Client: My target is a Streptomyces glyoxalase/bleomycin resistance protein/dioxygenase: MARMETNRADDIGGGCGADEEVIPVLRVADAAVAVAWYARLGFVQQWEHRFEPGLPVFTEVARGRVRLFLSEHMGDARPDTLVHLRVTDLDAVAAEFGAEPEEQPWGRETELRDPDGNRLRVGSVDG

My starting antibody Fv is: VH: EVQLQQSGVELVRAGSSVKMSCKASGYNISHGPMNWVKQRPGQGLEWIGYNFALFDYVAYNEKFKGKTTLTVDKSSSTAYMQLRSLTSEDSAVYFCARPVQVKTAPGKSYWGQGTTLTVSS VL: DIQMTQIPSSLSASLGDRVSISCRASQDIDDYLNWYQQKPDGTIKLLIYFADNLASGVPSRFSGSGSGTDYSLTISNLEQEDIATYFCQQHYSTPYTFGGGTKLEIK

Predicted complex (target, then binder):
């Protein structure tokens, strides 16, 4: 690919940048509590790191190819961050959280809040 | 699968420098600390430091500060350790390692096979 | 720095025996304690992580116990392949530190 152009679908889908990704960082007060909550969404903790005892924890959780960083560091992210999440099992997610997905013009979705107020708008992958 | 493949045996003269490598495959080298460990012949294990490339952060054992430089090349998925001003006390096997850092998943730890360094006068 | 005192430094036992190796930290390390096995060919693998969790692929005859400052590795029903040197390591606070090692021989 010679270059990336933002308004052309061909360029978005051209075979370069295959290793590129975006990993949201969410602010959490207690990584262990957050990890347990995201496990209900099917995320599995991959690693965690505390630079020294008494310092904040930083951790990665993943669900398939989807990864999130959860940070106890106050400067890494602000609380109340919104993330859109597209899943293959929306009904199972909704059942786990006692939610009823609402019809939107773009599909069914439900909004969940983690223990720290971060918002996940969970919808289906197309199909 | 995750593998750590280290560079081969090094025979170098005292006073010079050496740079050894640890190529990671099967995971993103930036996601988690890459540790380096020294073992002199017939001796125990001594932690040198780690490089956590996601944070561009290096922690050193004070004993090795000034002696070593730990770097990561993300594009080649390779960690490096450079040792400078070599003396016979630097003759050892050096390991790279990715230890387990979480309780909540089946634990796997990956160690390279070790690089033997011999420093000659 | 956290000192790790490992006992014994060497151990000789028979096939089928049960042995224990002790590791004491100079301060509370909150179960941030791993056990490693180094085979005679120099290869190192994880046996136990976070004090008492069995690593993937490790036989159940290996177990870890302890908390605070006092930790143990137990090997039951010793087999020939268990000839190795065993190390504990704290990863609570940098610099991370290892015990002195226990060389296990089978008579």
């Amino acid at each position: 690919m010679a270059r990336m152009e933002t308004n052309r679908a061909d360029d978005i889908g051209g075979g370069c940048g295959a290793d590129e990704e975006v990993i949201p960082v969410l602010r959490v007060a207690d990584a262990a509590v957050a990890v347990a909550w995201y496990a209900r969404l099917g995320f599995v903790q991959q690693w965690e790191h505390r630079f020294e005892p008494g310092l904040p924890v930083f951790t990665e959780v993943a669900r398939g190819r989807v990864r999130l960083f959860l940070s106890e560091h106050m400067g890494d992210a602000r609380p109340d961050t919104l993330v859109h999440l597209r899943v293959t099992d929306l009904d199972a997610v909704a059942a786990e959280f006692g939610a009823e997905p609402e019809e939107q013009p773009w599909g069914r979705e439900t909004e969940l809040r983690d223990p720290d107020g971060n918002r996940l708008r969970v919808g289906s992958v197309d199909g | 699968e995750v593998q750590l493949q280290q560079s081969g045996v090094e025979l170098v003269r005292a006073g010079s420098s050496v740079k050894m490598s640890c190529k990671a495959s099967g995971y993103n080298i930036s996601h988690g600390p890459m540790n380096w460990v020294k073992q002199r012949p017939g001796q125990g294990l001594e932690w040198i430091g780690y490089n956590f490339a996601l944070f561009d952060y290096v922690a050193y054992n004070e004993k090795f500060k000034g002696k070593t430089t730990l770097t990561v090349d993300k594009s080649s998925s390779t960690a490096y350790m450079q040792l400078r001003s070599l003396t016979s006390e630097d003759s050892a096997v050096y390991f790279c390692a990715r230890p387990v850092q979480v309780k909540t998943a089946p634990g796997k730890s990956y160690w390279g096979q070790g690089t033997t360094l011999t420093v000659s006068s | 720095d956290i000192q790790m005192t490992q006992i014994p430094s060497s151990l000789s036992a028979s096939l089928g025996d049960r042995v224990s190796i002790s590791c004491r930290a100079s301060q509370d390390i909150d179960d941030y304690l791993n056990w490693y096995q180094q085979k005679p060919d120099g290869t190192i693998k994880l046996l136990i992580y976070f004090a008492d969790n069995l690593a993937s692929g490790v036989p159940s005859r290996f177990s870890g116990s302890g908390s605070g400052t006092d930790y143990s590795l137990t090997i039951s029903n010793l087999e020939q392949e268990d000839i190795a040197t065993y190390f504990c390591q704290q990863h609570y606070s940098t610099p991370y530190t290892f015990g002195g090692g226990t060389k296990l021989e089978i008579k």

What is the site like?

Consultant: It offers aromatic side chains, W47, H49, F58 and F69 on strands and F51 on a loop, along with the charged E21, R50, E52, E60 and R67. Target residues have no prefix, while H: and L: mark the binder's heavy and light chains, each numbered sequentially. The heavy loops cover the aromatics, and the light loops meet R50, E52 and P53. Every structure and outcome here is computed, with nothing measured.

Client: Do H:H31F, H:Y50N, H:F52L and L:T94P together weaken or strengthen the grip?

Consultant: They are predicted to weaken it. H:F31 gains packing against I23 and R67 but cannot keep histidine's hydrogen bond to E60. H:N50 loses H49 and L:P94 loses E52, though H:L52 still rests on W47 and H49. The pose shifts, and the light chain lets go of P53. The lost hydrogen bonds probably outweigh the new contacts, and the starting design remains the current lead.

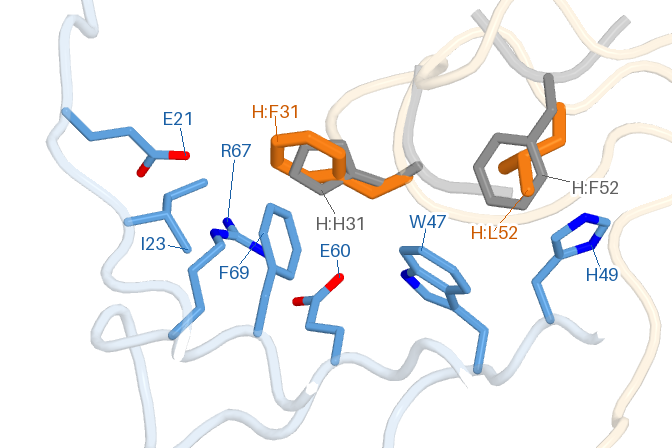
H:H31F and H:F52L near W47, H49, E60 and F69, with old side chains gray, new ones orange and target residues blue. Dashes in these pictures mark polar contacts in a single prediction; some don't hold up in repeat predictions, and the text doesn't count them.

Client: Should H:F55S, H:Y57L, H:R98G and H:V102I go into affinity maturation?

Consultant: No; they are expected to undermine binding. The binder adopts a different pose, with H:S55 and H:L57 against P56 and the serine bonding to H73. The aromatic packing on F51 and F58 is gone, and H:I102 only grazes H49, whereas valine lies along Q45, W47 and E48. Removing the rings may unseat CDR-H2.

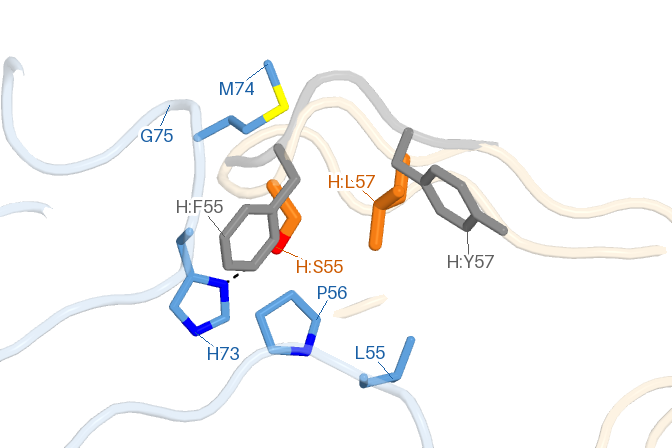
H:F55S and H:Y57L near P56 and H73, with the old binder laid onto the new pose.

Client: What's the binding outcome of H:Q101R, H:A105N, L:Y32S and L:S93T?

Consultant: A predicted reduction. H:N105 gains a hydrogen bond to the Q45 backbone and L:T93 gains one to E52, while H:R101, like glutamine, only brushes E48. The short L:S32 loses tyrosine's bond to R50, which may be the cost.

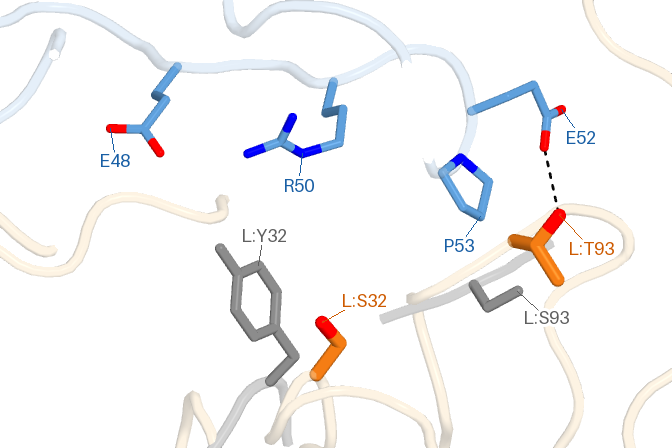
L:S93T and L:Y32S near R50, E52 and P53.

Client: Do H:G32P and H:K108G loosen or tighten the grip?

Consultant: Neither; the modelled grip is essentially unchanged. Proline's ring settles on W47, where glycine offers no side chain, and H:F52 picks up F51. Position H:108 stays off the target. The added packing brings no net benefit in this pairing, so neither change is kept.

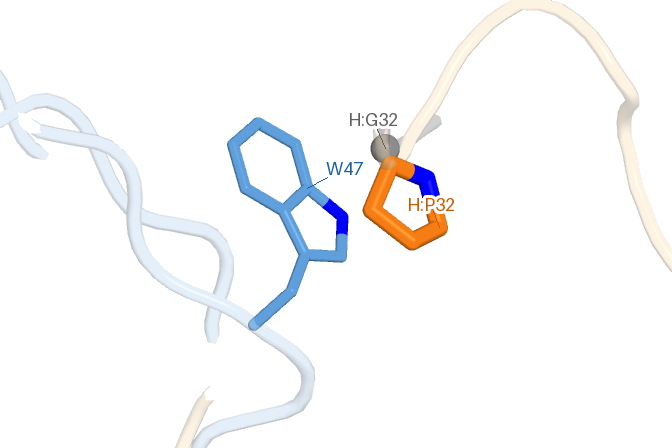
H:G32P beside W47.

Client: Should I take forward H:T104I, L:Y92F, L:T94A and L:Y96F?

Consultant: No; they are predicted to undermine binding severely. Each removes a hydroxyl, and in the current lead H:T104 bonds to Q45 and L:T94 to E52. Losing those polar links could matter, but no reliable pose emerges to show what happens.

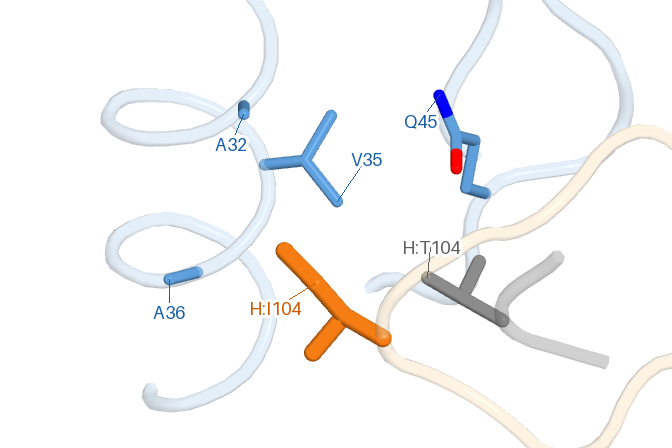
H:T104I with target residues A32, V35, A36 and Q45.

Client: What comes of H:H31R with H:L54 left in place and H:F55L?

Consultant: A predicted improvement. H:R31 replaces histidine's hydrogen bond to E60 with a salt bridge, despite lying close to the positive R67. H:L55 keeps F58 and exchanges F51 for H49. The pose shifts, and H:T104 loses its bond to Q45. The charge pairing is a plausible source of the gain, though this round cannot separate the changes. Both enter the current lead.

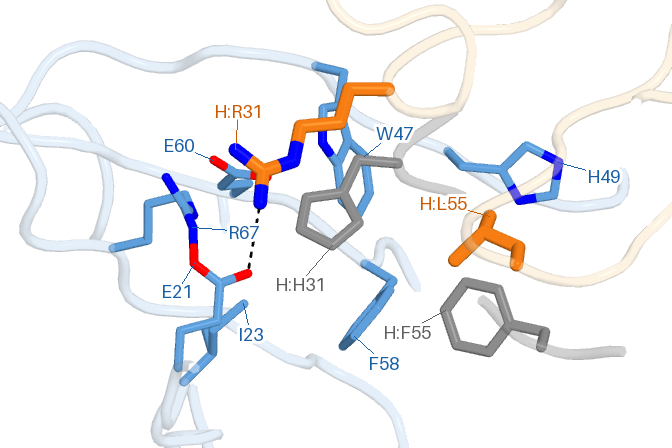
H:H31R and H:F55L near H49, F58, E60 and R67.

Client: Could you tell me whether H:V102F, L:Y32E, L:S93N and L:T94R weaken or strengthen the grip?

Consultant: They weaken it, by prediction. H:F102 extends its packing to Q46, and L:R94 forms a salt bridge with E52. However, L:E32 loses R50 despite its complementary charge, L:N93 loses serine's bond to E52, and packing on P53 fades. Those light-chain losses may outweigh the gains.

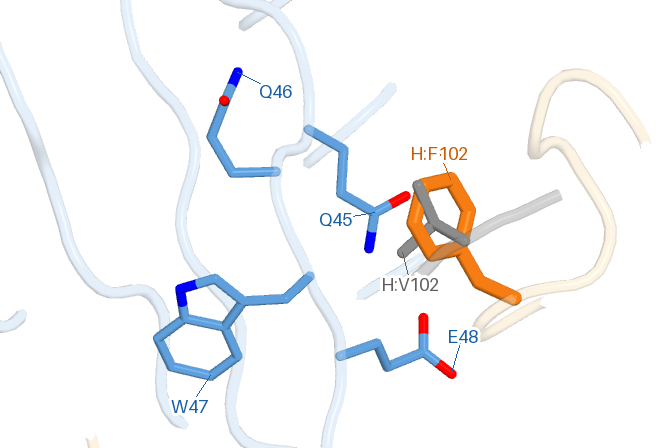
H:V102F along Q45, Q46, W47 and E48.

Client: Do H:R31H, H:L55F, H:V58I and L:Y32D belong in affinity maturation?

Consultant: No; computed binding falls. H:H31 reduces the E60 salt bridge to a hydrogen bond, and L:D32 loses R50. In the shifted pose, H:F55 covers W47, F51 and F58, while H:I58 stays off the target. The aromatic packing apparently fails to make up for the polar losses.

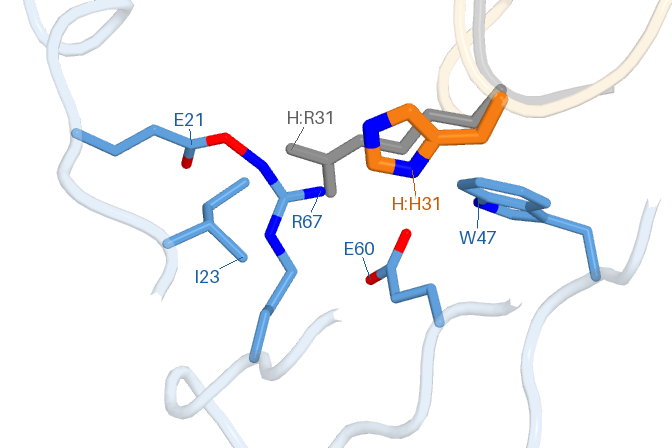
H:R31H near W47, E60 and R67.

Client: What's the binding outcome of H:Y50K and H:F52I?

Consultant: A large predicted reduction. In the current lead, H:Y50 hydrogen-bonds to H49, and H:F52 lies against W47 and H49. A flexible cation and a branched aliphatic group may be poor substitutes for those flat rings, although the variant has no dependable pose to inspect.

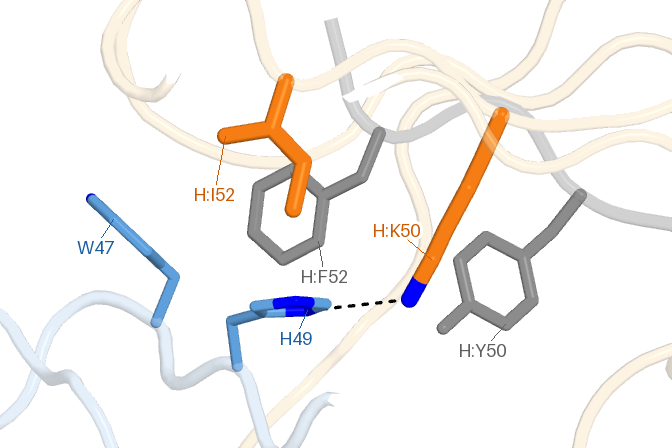
H:F52I and H:Y50K with W47 and H49.

Client: Is the grip weaker or stronger with H:V102I and L:Y32P?

Consultant: Weaker, as modelled. H:I102 touches the same strand residues as valine, while L:P32 cannot supply tyrosine's hydrogen bond to R50. That loss is a reasonable suspect, but packing around W47 and H49 also rearranges.

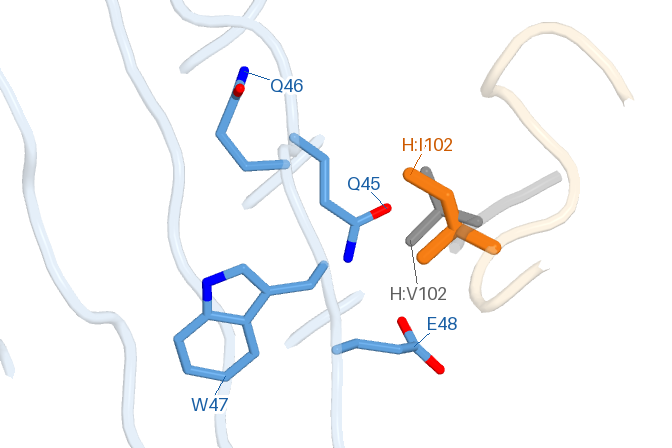
H:V102I beside Q45, Q46, W47 and E48.

Client: Should H:R31H and L:S93T be adopted?

Consultant: No; they are expected to hurt binding. L:T93 preserves serine's contacts with E52 and P53, though neighbouring L:T94 loses its bond to E52. H:H31 hydrogen-bonds to E60 and R67 but, being mostly neutral, gives up the salt bridge. This again suggests that E60 favors a positive partner.

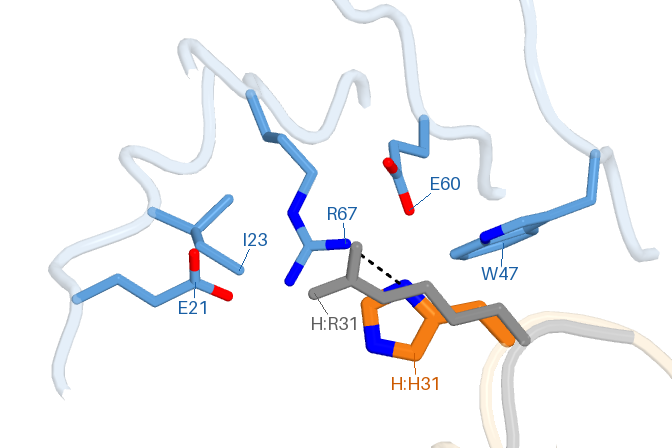
H:R31H with E21, E60 and R67.

Client: What do H:G32P and H:Q101R do for binding?

Consultant: They bring a predicted improvement. H:P32 sits on W47, while position H:101 leaves that ring and, as arginine, only skims E48 and R50. H:R31 now packs against W47, E60 and F69 instead of R67, although H:L55 and H:Y57 lose H49. Proline may shape the loop to seat the neighbouring arginine, but its earlier pairing is neutral, so it cannot take sole credit. Both changes join the current lead.

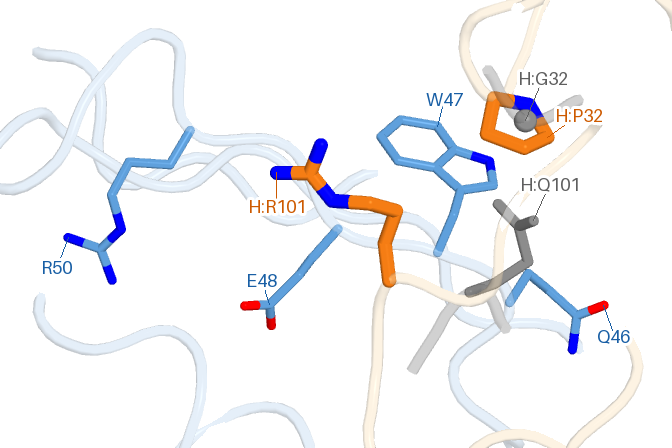
H:Q101R and H:G32P near W47, E48 and R50.

Client: Do H:L55F, H:P106E, H:S109T and L:Y32D weaken or strengthen the grip?

Consultant: They are predicted to strengthen it. H:E106 forms a salt bridge with R67, where proline makes no lasting contact, and the larger H:F55 spans F58 as well as F51. The pose shifts, H:N28 bonds to E21, and H:L54 leaves W47 and F58. H:T109 and L:D32 stay off the target. By this point L:Y32 only grazes E48, with no bond to R50, so replacing it may cost little. All four changes pass into the current lead, with the credit shared.

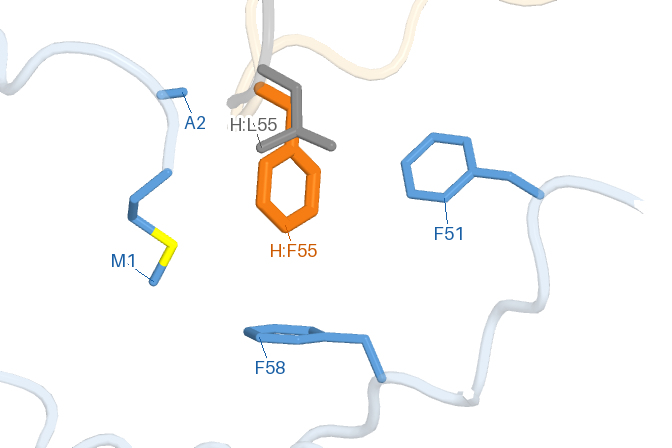
H:L55F near F51 and F58, with the old binder laid onto the new pose.

Client: Should H:P32G and H:T104A go into affinity maturation?

Consultant: No; predicted binding drops sharply. Glycine gives up proline's packing on W47, and the pose shifts. H:R31 loses both W47 and the salt bridge it makes to E21 in the current lead, and H:N28 loses E21 too. Position H:104 makes only glancing contact either way. That points toward proline organizing CDR-H1, without isolating it.

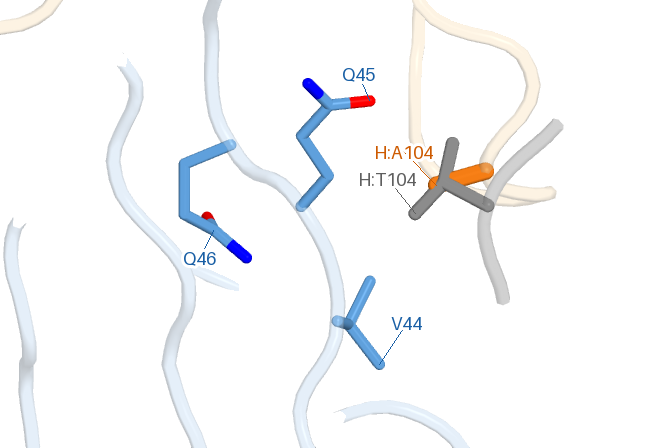
H:T104A near V44, Q45 and Q46.

Client: What's the binding outcome of H:Y27G, H:N28Q, H:R31N and H:F55S?

Consultant: A large computed reduction. Neutral H:N31 retains W47 and bonds to R67, but loses the salt bridges to E21 and E60. H:Q28 loses the hydrogen bond to E21, and the small H:S55 leaves F58 and scarcely reaches F51. Position H:27 has no lasting contact either way. Removing charge pairing and aromatic cover together probably explains the fall.

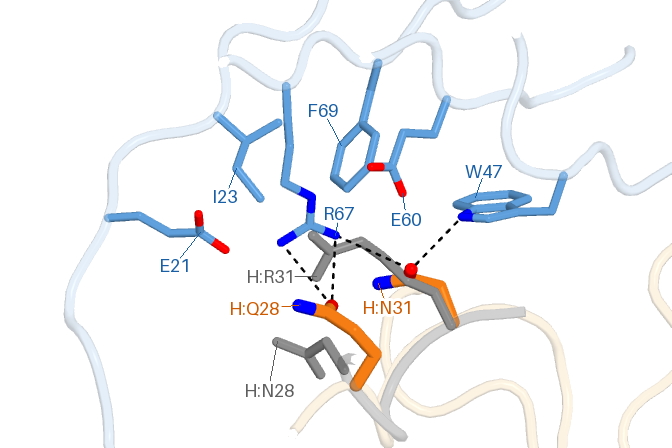
H:R31N and H:N28Q near E21, W47, E60 and R67.

Client: Do H:G26N and L:Y92T loosen or tighten the hold?

Consultant: They loosen it, in the prediction. L:Y92 lays its ring against P53, a commonly favorable pairing, whereas threonine hardly reaches it. H:N26 stays off the target, but replacing glycine could strain the loop and contribute to the accompanying shift in pose.

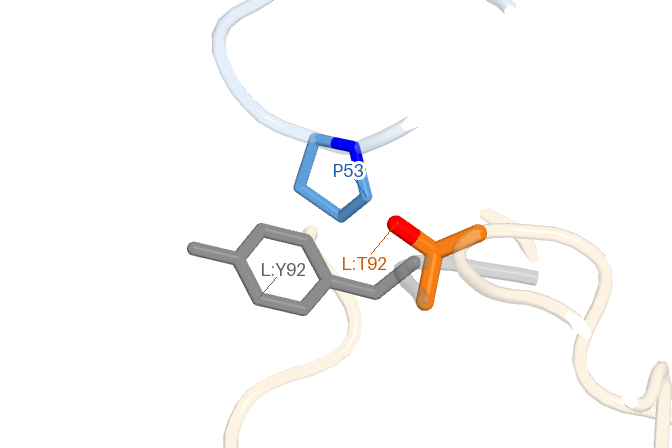
L:Y92T beside P53.

Client: Should I carry H:Y50T and H:T104N forward?

Consultant: No; they are expected to undermine binding badly. H:Y50 both packs against and hydrogen-bonds to H49, and threonine is probably too short to do so. H:T104 only brushes V44, Q45 and Q46. Without a trustworthy pose for the variant, blaming the lost tyrosine remains an inference.

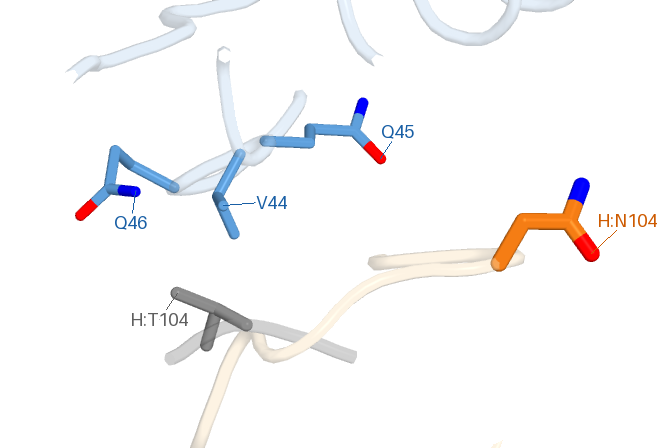
H:T104N near V44, Q45 and Q46, with the variant laid onto the earlier design's pose.

Client: Which design is best overall?

Consultant: The current lead, carrying H:H31R, H:G32P, H:Q101R, H:P106E, H:S109T and L:Y32D, with H:55 back at phenylalanine. It is predicted to bind far better than the start, and its interface is modelled with confidence. Its sequence is: VH: EVQLQQSGVELVRAGSSVKMSCKASGYNISRPPMNWVKQRPGQGLEWIGYNFALFDYVAYNEKFKGKTTLTVDKSSSTAYMQLRSLTSEDSAVYFCARPVRVKTAEGKTYWGQGTTLTVSS VL: DIQMTQIPSSLSASLGDRVSISCRASQDIDDDLNWYQQKPDGTIKLLIYFADNLASGVPSRFSGSGSGTDYSLTISNLEQEDIATYFCQQHYSTPYTFGGGTKLEIK

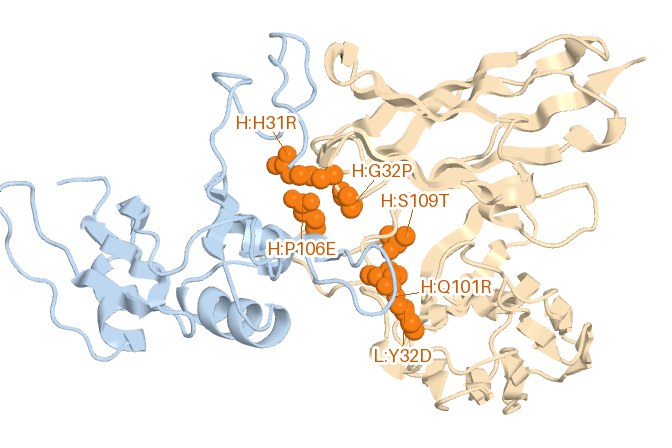
The whole final complex, with the target pale blue, the binder pale orange and side chains that differ from the start as orange spheres.

Client: What does this target want from a binder?

Consultant: The predictions favor close packing over its aromatic patch, with matched charges alongside. That means arginine at H:31 for E21 and E60, glutamate at H:106 for R67, and proline at H:32 against W47. Aromatic side chains at H:50, H:52, H:55 and H:57 cover W47, H49, F51 and F58, while H:V102 follows the strand from Q45 to E48. On the light chain, they favor a ring at L:92 against P53 and small hydroxyl side chains at L:93 and L:94 for E52.

They disfavor neutralizing H:31, replacing the CDR-H2 rings with small polar groups, and stripping hydroxyls that bond to the target. Since every round combines changes, these are preferences inferred from combinations, and they can depend on the surrounding design, as L:32 and H:55 suggest.